The target is a methyltransferase domain-containing protein.

Its sequence: MLREFLRSPADIGAVAPSSPKLAAAVTAPVPELGDPVVVELGPGTGVVTSIIEEQLSGRGRQLAIEANPRLADQLRWRCRKVEVLHADASALPQLLTERGLEKADVVVSGLPWASFSNDVQREILSAVSHVLAPDGAFTTFGYVHALRLSSALRFRELLHSTFEEVVPGRTVWRNLPPALVYHARRPRTTASHREAVVPASRASEGVADATTVG

The starting design, a minibinder of 65 residues: DDDFAEEFARFLRLFMREAKRSGNASSLFSDENTPLYRELRSFFRSNGYSEEDLEEFMEGLRSFR

Predicted structure:
Amino acid sequence: MLREFLRSPADIGAVAPSSPKLAAAVTAPVPELGDPVVVELGPGTGVVTSIIEEQLSGRGRQLAIEANPRLADQLRWRCRKVEVLHADASALPQLLTERGLEKADVVVSGLPWASFSNDVQREILSAVSHVLAPDGAFTTFGYVHALRLSSALRFRELLHSTFEEVVPGRTVWRNLPPALVYHARRPRTTASHREAVVPASRASEGVADATTVG
Amino acid sequence: DDDFAEEFARFLRLFMREAKRSGNASSLFSDENTPLYRELRSFFRSNGYSEEDLEEFMEGLRSFR
């Protein structure tokens, strides 16, 4: 029954695909010129993935990191020119090194941060901070209905402790659920960065998948 | 704030459930005179959102599949 899948406000976002409006907002930092390295965390059904691919038009490198093997396989079929990696987002530094890359110019996240434990949030943000170029941009979003929950507030605090600049964009009401995009830049010191890379609880600990409706 | 999250989630769950059931949930909010629509408007206003925010939200609902 739907009740089991919709018990918590934090769970609602897991079932809804990103709209074109949200995809445009989170991909805004992707450069129109040059050969940027663009990483997407938690691409899900690939709405944002397709927008990034279109924006790049064959420039640079695009990596999509998906922990769910079924979604990763589906994304590979939809976006055949995109390098899709079945992996945890916390492995991002290693994934780049294996491909001869050191930094990402843009990291876009569709991860359900409000559903993660504090340790998982910290582990993934540390990985992002480690790979983000000094002038790079990190974008992510949270759903408006969940932004006042303690887990979302903890995530917001972690963003500010990880990055020197964190700016909320305008609410994207024409998304279901409505979403707020965070733009983060200038990762803080490297010493804190290395400590935070130590493995913590995996994302599966805090993620609820409500897409299967009874 | 838990009240805000729970009430907003209730509206979203109603909409998402109908969208999955019928493939189109825009009819839930098509008549501005229904108690449900008035409740949603009141909810937006009481939480500091504008009529423009409500209209943008409704447009999102109408285009959701």

All structures and effects described here come from computation, and none is measured in the laboratory.

Our first trial changes the binder by F4H, and predicted affinity is lower. In the starting design, Phe4 sits in the first helix and rests against the target's Val144 and Arg148. With histidine there, the binder can no longer be placed on the target with confidence. A smaller, more polar ring is probably a poorer partner for a valine and the hydrocarbon stem of an arginine. The starting design remains our template, the best design so far, on which each change is made.

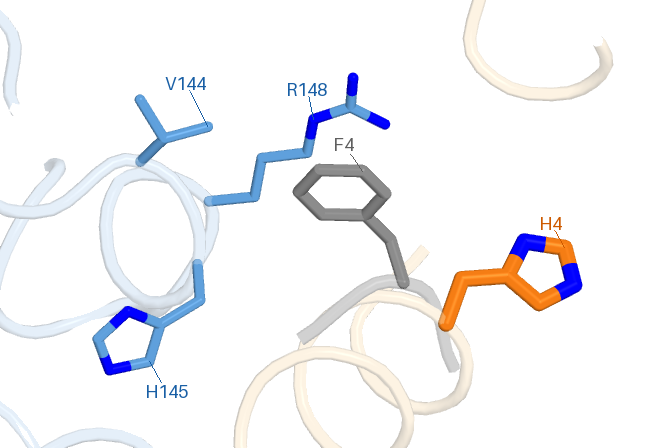
F4H laid onto the earlier pose, with the old side chain in gray, the new one in orange, and the target's Val144, His145 and Arg148 in blue. In every panel, a dashed line is a polar contact in that particular model; the text goes by what most predictions agree on, which may be fewer bonds.

Further along that helix, L12S is expected to give a weaker binder. Leu12 lies against the target's His145, whereas the serine variant finds no reliable position. Serine is short and polar, so it likely leaves bare a surface that leucine covers. We keep the leucine.

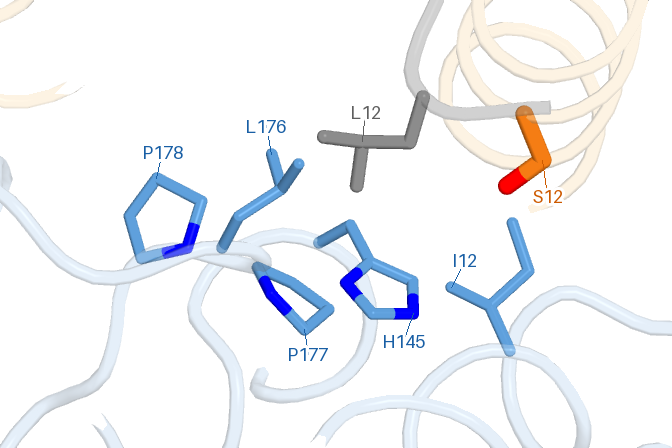
L12S laid onto the earlier pose, among the target's Ile12, His145, Leu176, Pro177 and Pro178.

Now to the third helix and D53T, for which predicted affinity is lower. The binder's Asp53 both touches the target's Trp173 and hydrogen-bonds to it. With threonine, the arrangement of the complex becomes uncertain. A carboxylate is a good acceptor for the ring NH of tryptophan, and a neutral hydroxyl on a branched side chain may be a poor substitute.

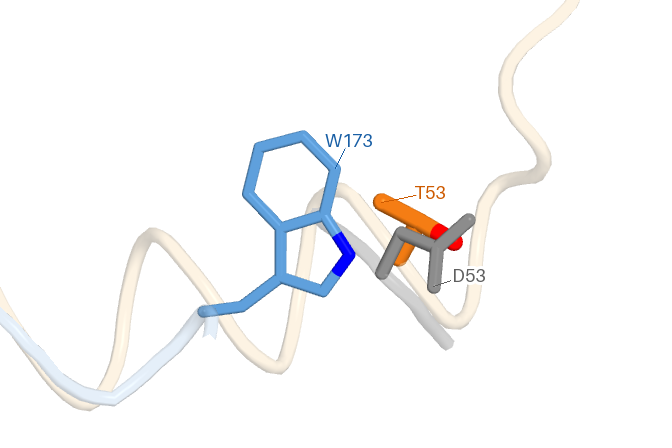
D53T laid onto the earlier pose, beside the target's Trp173.

One turn along, E56Y also lowers predicted affinity. Glu56 lies against the target's Trp173 and Arg174. You might think a tyrosine ring would suit such neighbours, yet this variant has no dependable fit. Perhaps the ring is too bulky, or perhaps a negative charge near the arginine is useful.

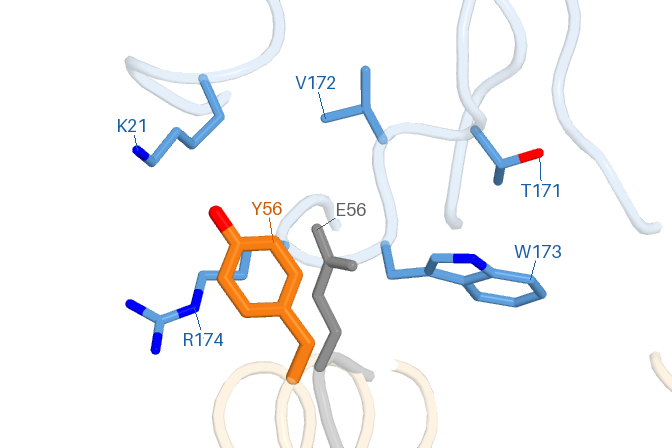
E56Y with the target's Lys21, Thr171, Val172, Trp173 and Arg174.

With F57W, next door, we expect a weaker binder. Phe57 nestles against the target's Trp173 and Pro178, both natural partners for an aromatic ring. Tryptophan keeps the aromatic character, but the binder's placement becomes doubtful, which suggests that the space suits a single ring better than a fused pair.

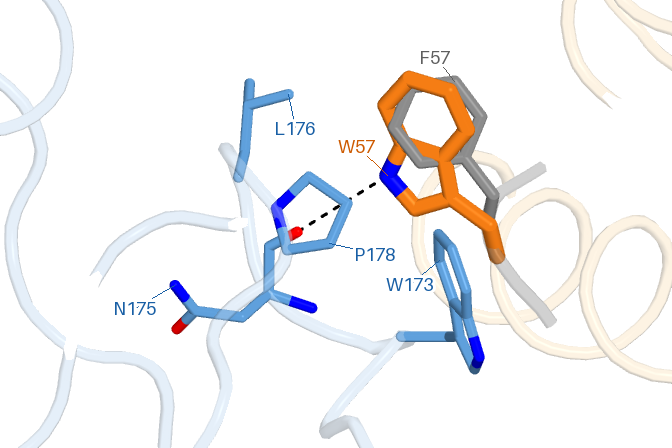
F57W with the target's Trp173, Asn175, Leu176 and Pro178.

The next trial is E56M, and predicted affinity falls below the template's. Where glutamate meets the target's Trp173 and Arg174, methionine leaves us without a trustworthy complex. Methionine is flexible and slimmer than tyrosine, so ring bulk cannot explain both results. Both changes remove the negative charge, making that the likelier cause, although Glu56 shows no salt bridge. The template is still the starting design.

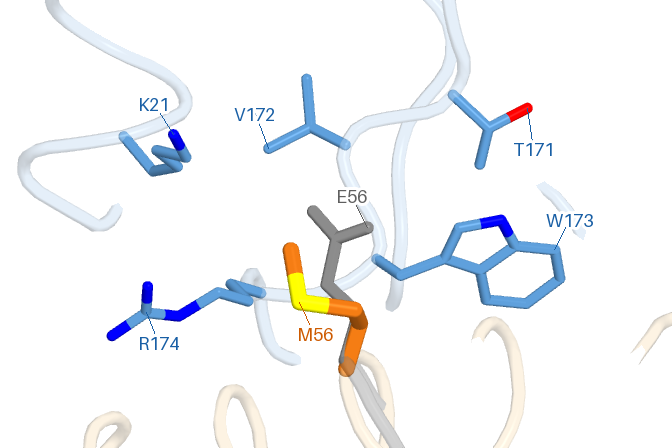
E56M laid onto the earlier pose, near the target's Lys21, Val172, Trp173 and Arg174.

Back in the first helix, R13N gives higher predicted affinity. Arg13 has no lasting contact with the target, and Asn13 only grazes the target's Ile12, so the contacts explain little. One possibility is that losing a long, positive side chain helps near the target's Arg7. R13N goes into the template.

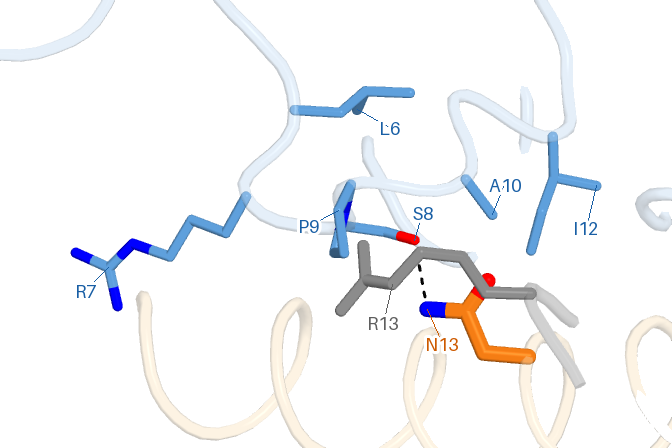
R13N with the target's Leu6, Arg7, Ser8, Pro9, Ala10 and Ile12.

Adding A5H is expected to make a stronger binder. Ala5, also in the first helix, reaches only the target's Leu149. Histidine keeps that contact and extends to the target's His145, so the larger side chain seems to fill space that a methyl group leaves empty. The template now carries R13N and A5H.

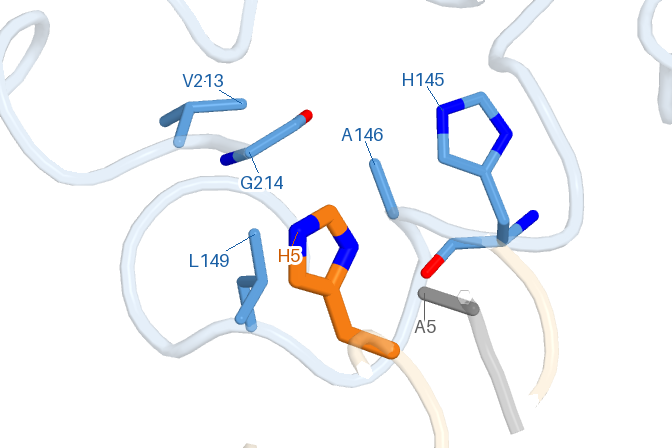
A5H with the target's His145, Ala146, Leu149, Val213 and Gly214.

At the binder's amino terminus, D1Q leaves predicted affinity about the same. In the current template, the backbone of Asp1 hydrogen-bonds to the backbone of the target's Arg148, while Gln1 makes no persistent contact. Chain ends are often mobile, which may be why this bond appears to be worth so little. The change is not kept.

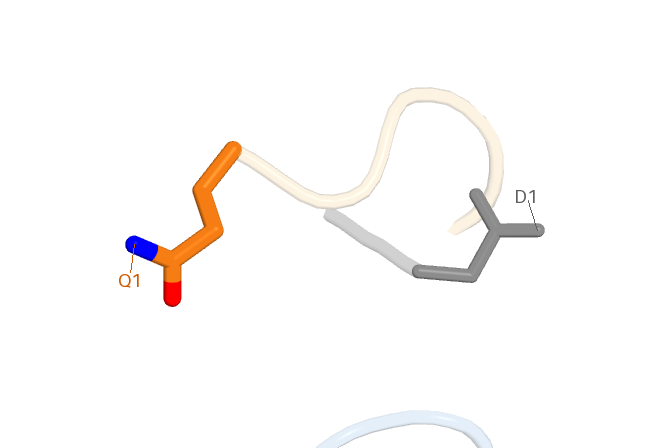
D1Q, with the old binder laid onto the new pose and no target residue close enough to be drawn.

For E6N, in the first helix, predicted affinity is essentially unchanged. Neither glutamate nor asparagine engages the target in any steady way, so there is presumably little at the interface to gain or lose. Glu6 stays.

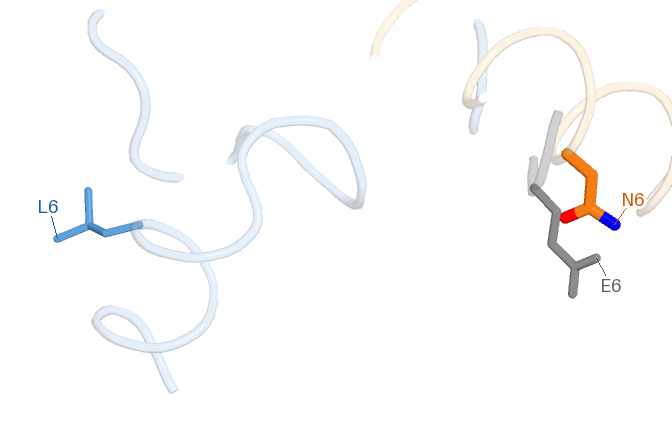
E6N with the target's Leu6.

Next comes F4L, which is expected to be a far weaker binder. In this template, Phe4 touches the target's Val144, His145 and Arg148, and with leucine no convincing complex emerges. Leucine is hydrophobic too, so that property alone seems insufficient. Taken with the histidine result, this points to a need for the broad, flat face of a six-membered aromatic ring. We set the change aside.

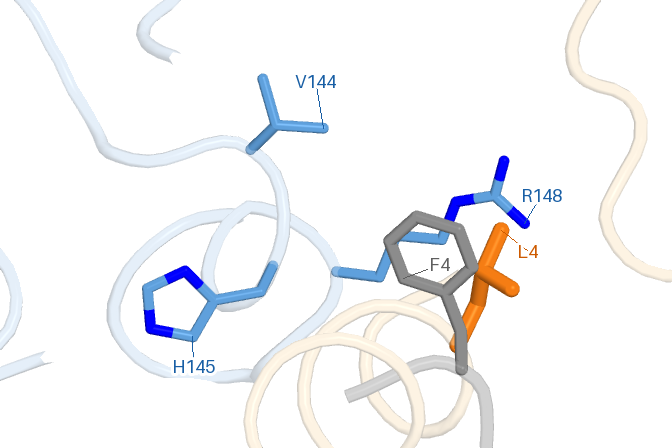
F4L laid onto the earlier pose, beside the target's Val144, His145 and Arg148.

In the third helix, L61V makes predicted affinity much lower. Leu61 only brushes the target's Leu176, yet the valine variant cannot be positioned reliably. So light a contact does not account for so large a loss. Valine is shorter and less comfortable in a helix, and it may disturb the binder's own fold. The template keeps Leu61.

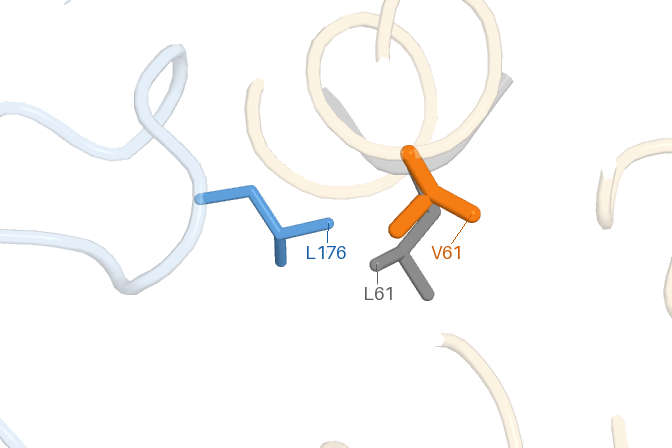
L61V with the target's Leu176.

We return to position 53 with D53S, and the prediction is a weaker binder. Like aspartate, serine touches the target's Trp173 and hydrogen-bonds to it, and the binder's Asn13 even gains a contact with the target's Leu6. The contacts therefore do not explain the loss. Since serine and threonine both fall short, the charged carboxylate may offer something a hydroxyl cannot, such as a better hydrogen bond. Asp53 stays.

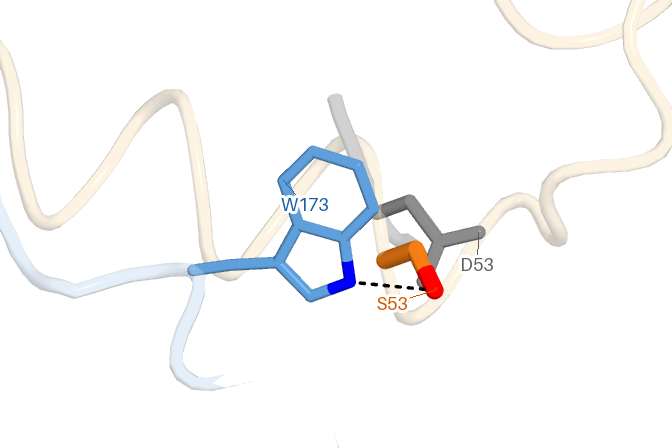
D53S with the target's Trp173.

Near the end of the third helix, S63E raises predicted affinity. Ser63 has no regular partner on the target, but Glu63 forms a salt bridge with the target's Arg174. Glutamate brings both reach and a complementary charge, a plausible source of the gain. Other contacts shift as well: the binder's Leu12 meets the target's Pro177 and its Phe57 meets Leu176, while its Asn47 loses a hydrogen bond to the target's Arg148. S63E joins R13N and A5H in the template.

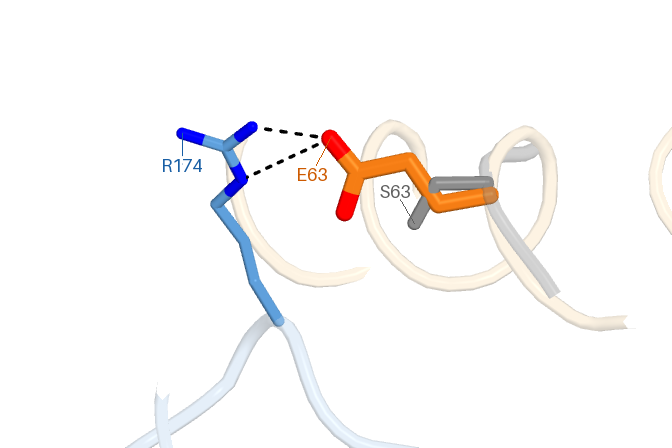
S63E, with the old binder laid onto the new pose, beside the target's Arg174.

In the second helix we have N47Y, and predicted affinity is lower. Asn47 now only skims the target's Arg148 and Ala208. Tyrosine settles against Arg148, and the binder's Phe15 gains a contact with the target's Leu176. However, the binder's His5, Leu12 and Phe57 lose touch with the target's Pro9, Pro177 and Leu176, respectively. The large ring may improve its own contact while nudging the rest of the binder out of place. We keep Asn47.

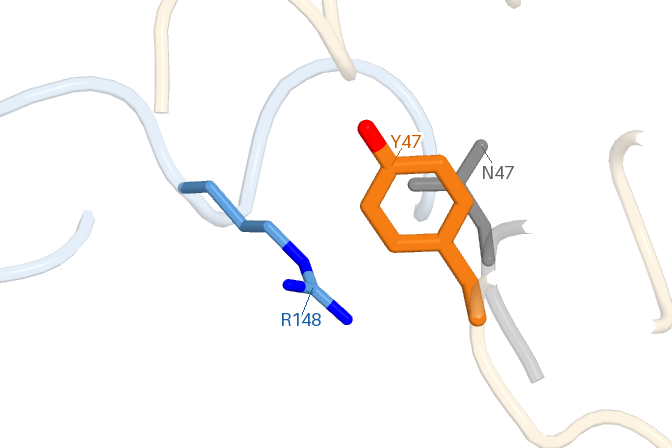
N47Y with the target's Arg148.

With F4Y, in the first helix, we expect a stronger binder. Phe4 lies against the target's Val144, His145 and Arg148. Tyrosine stays against His145 and Arg148 and makes a hydrogen bond to the backbone of Val144. Unlike histidine and leucine, it preserves the six-membered ring, and it adds a hydroxyl. That apparently outweighs the contacts lost elsewhere, between the binder's Phe8 and the target's Pro178 and between the binder's Leu12 and the target's Pro177. F4Y is carried forward.

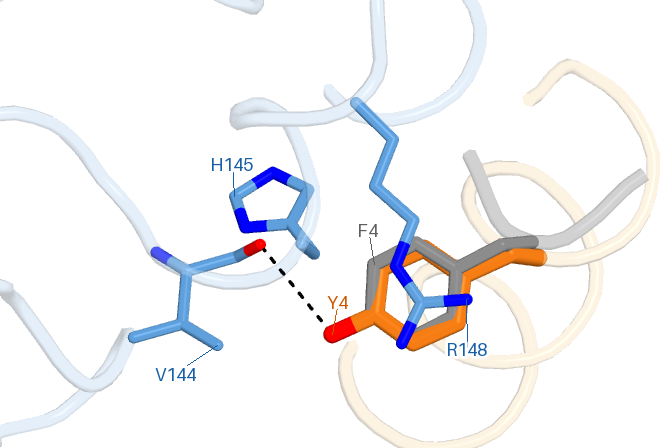
F4Y with the target's Val144, His145 and Arg148.

That gives us the best design overall, carrying F4Y, A5H, R13N and S63E. Its predicted affinity is far higher than that of the starting design, and its interface is modelled with confidence.

Its sequence: DDDYHEEFARFLNLFMREAKRSGNASSLFSDENTPLYRELRSFFRSNGYSEEDLEEFMEGLREFR

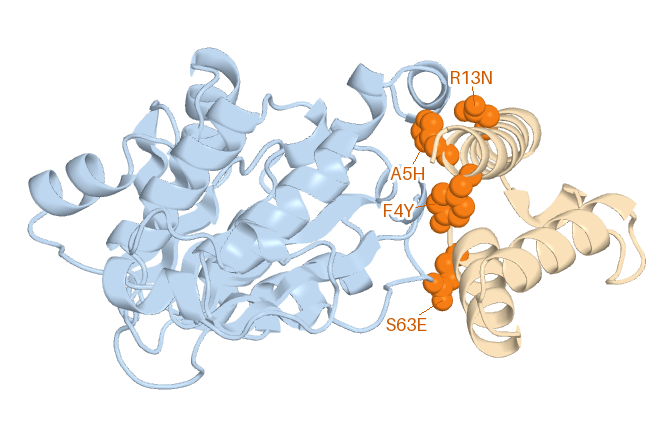
The whole final complex, with the target in pale blue, the binder in pale orange, and the side chains that differ from the start as orange spheres.

So what does this target want from a binder? Around the target's Val144, His145, Arg148 and Leu149, the predictions favor rings that can also hydrogen-bond to its backbone. Tyrosine at binder position 4 does this with Val144, and in the final complex histidine at position 5 does it with His145. The binder's Phe8, which no trial changes, and Leu12 add hydrophobic cover.

Around the target's Trp173, Arg174, Leu176 and Pro178, the predictions favor well-fitted hydrophobic side chains with acidic ones alongside. On the binder, that means phenylalanine at 57, leucine at 61, aspartate at 53 to hydrogen-bond with the tryptophan, glutamate at 56, and glutamate at 63 to pair with the arginine. Near the target's amino-terminal end, they prefer asparagine to arginine at binder position 13, while the changes tried at 1 and 6 make little difference.

The predictions argue against removing the acids at 53 and 56, shortening the leucines at 12 and 61, putting larger rings at 47 and 57, and giving up the six-membered aromatic ring at position 4.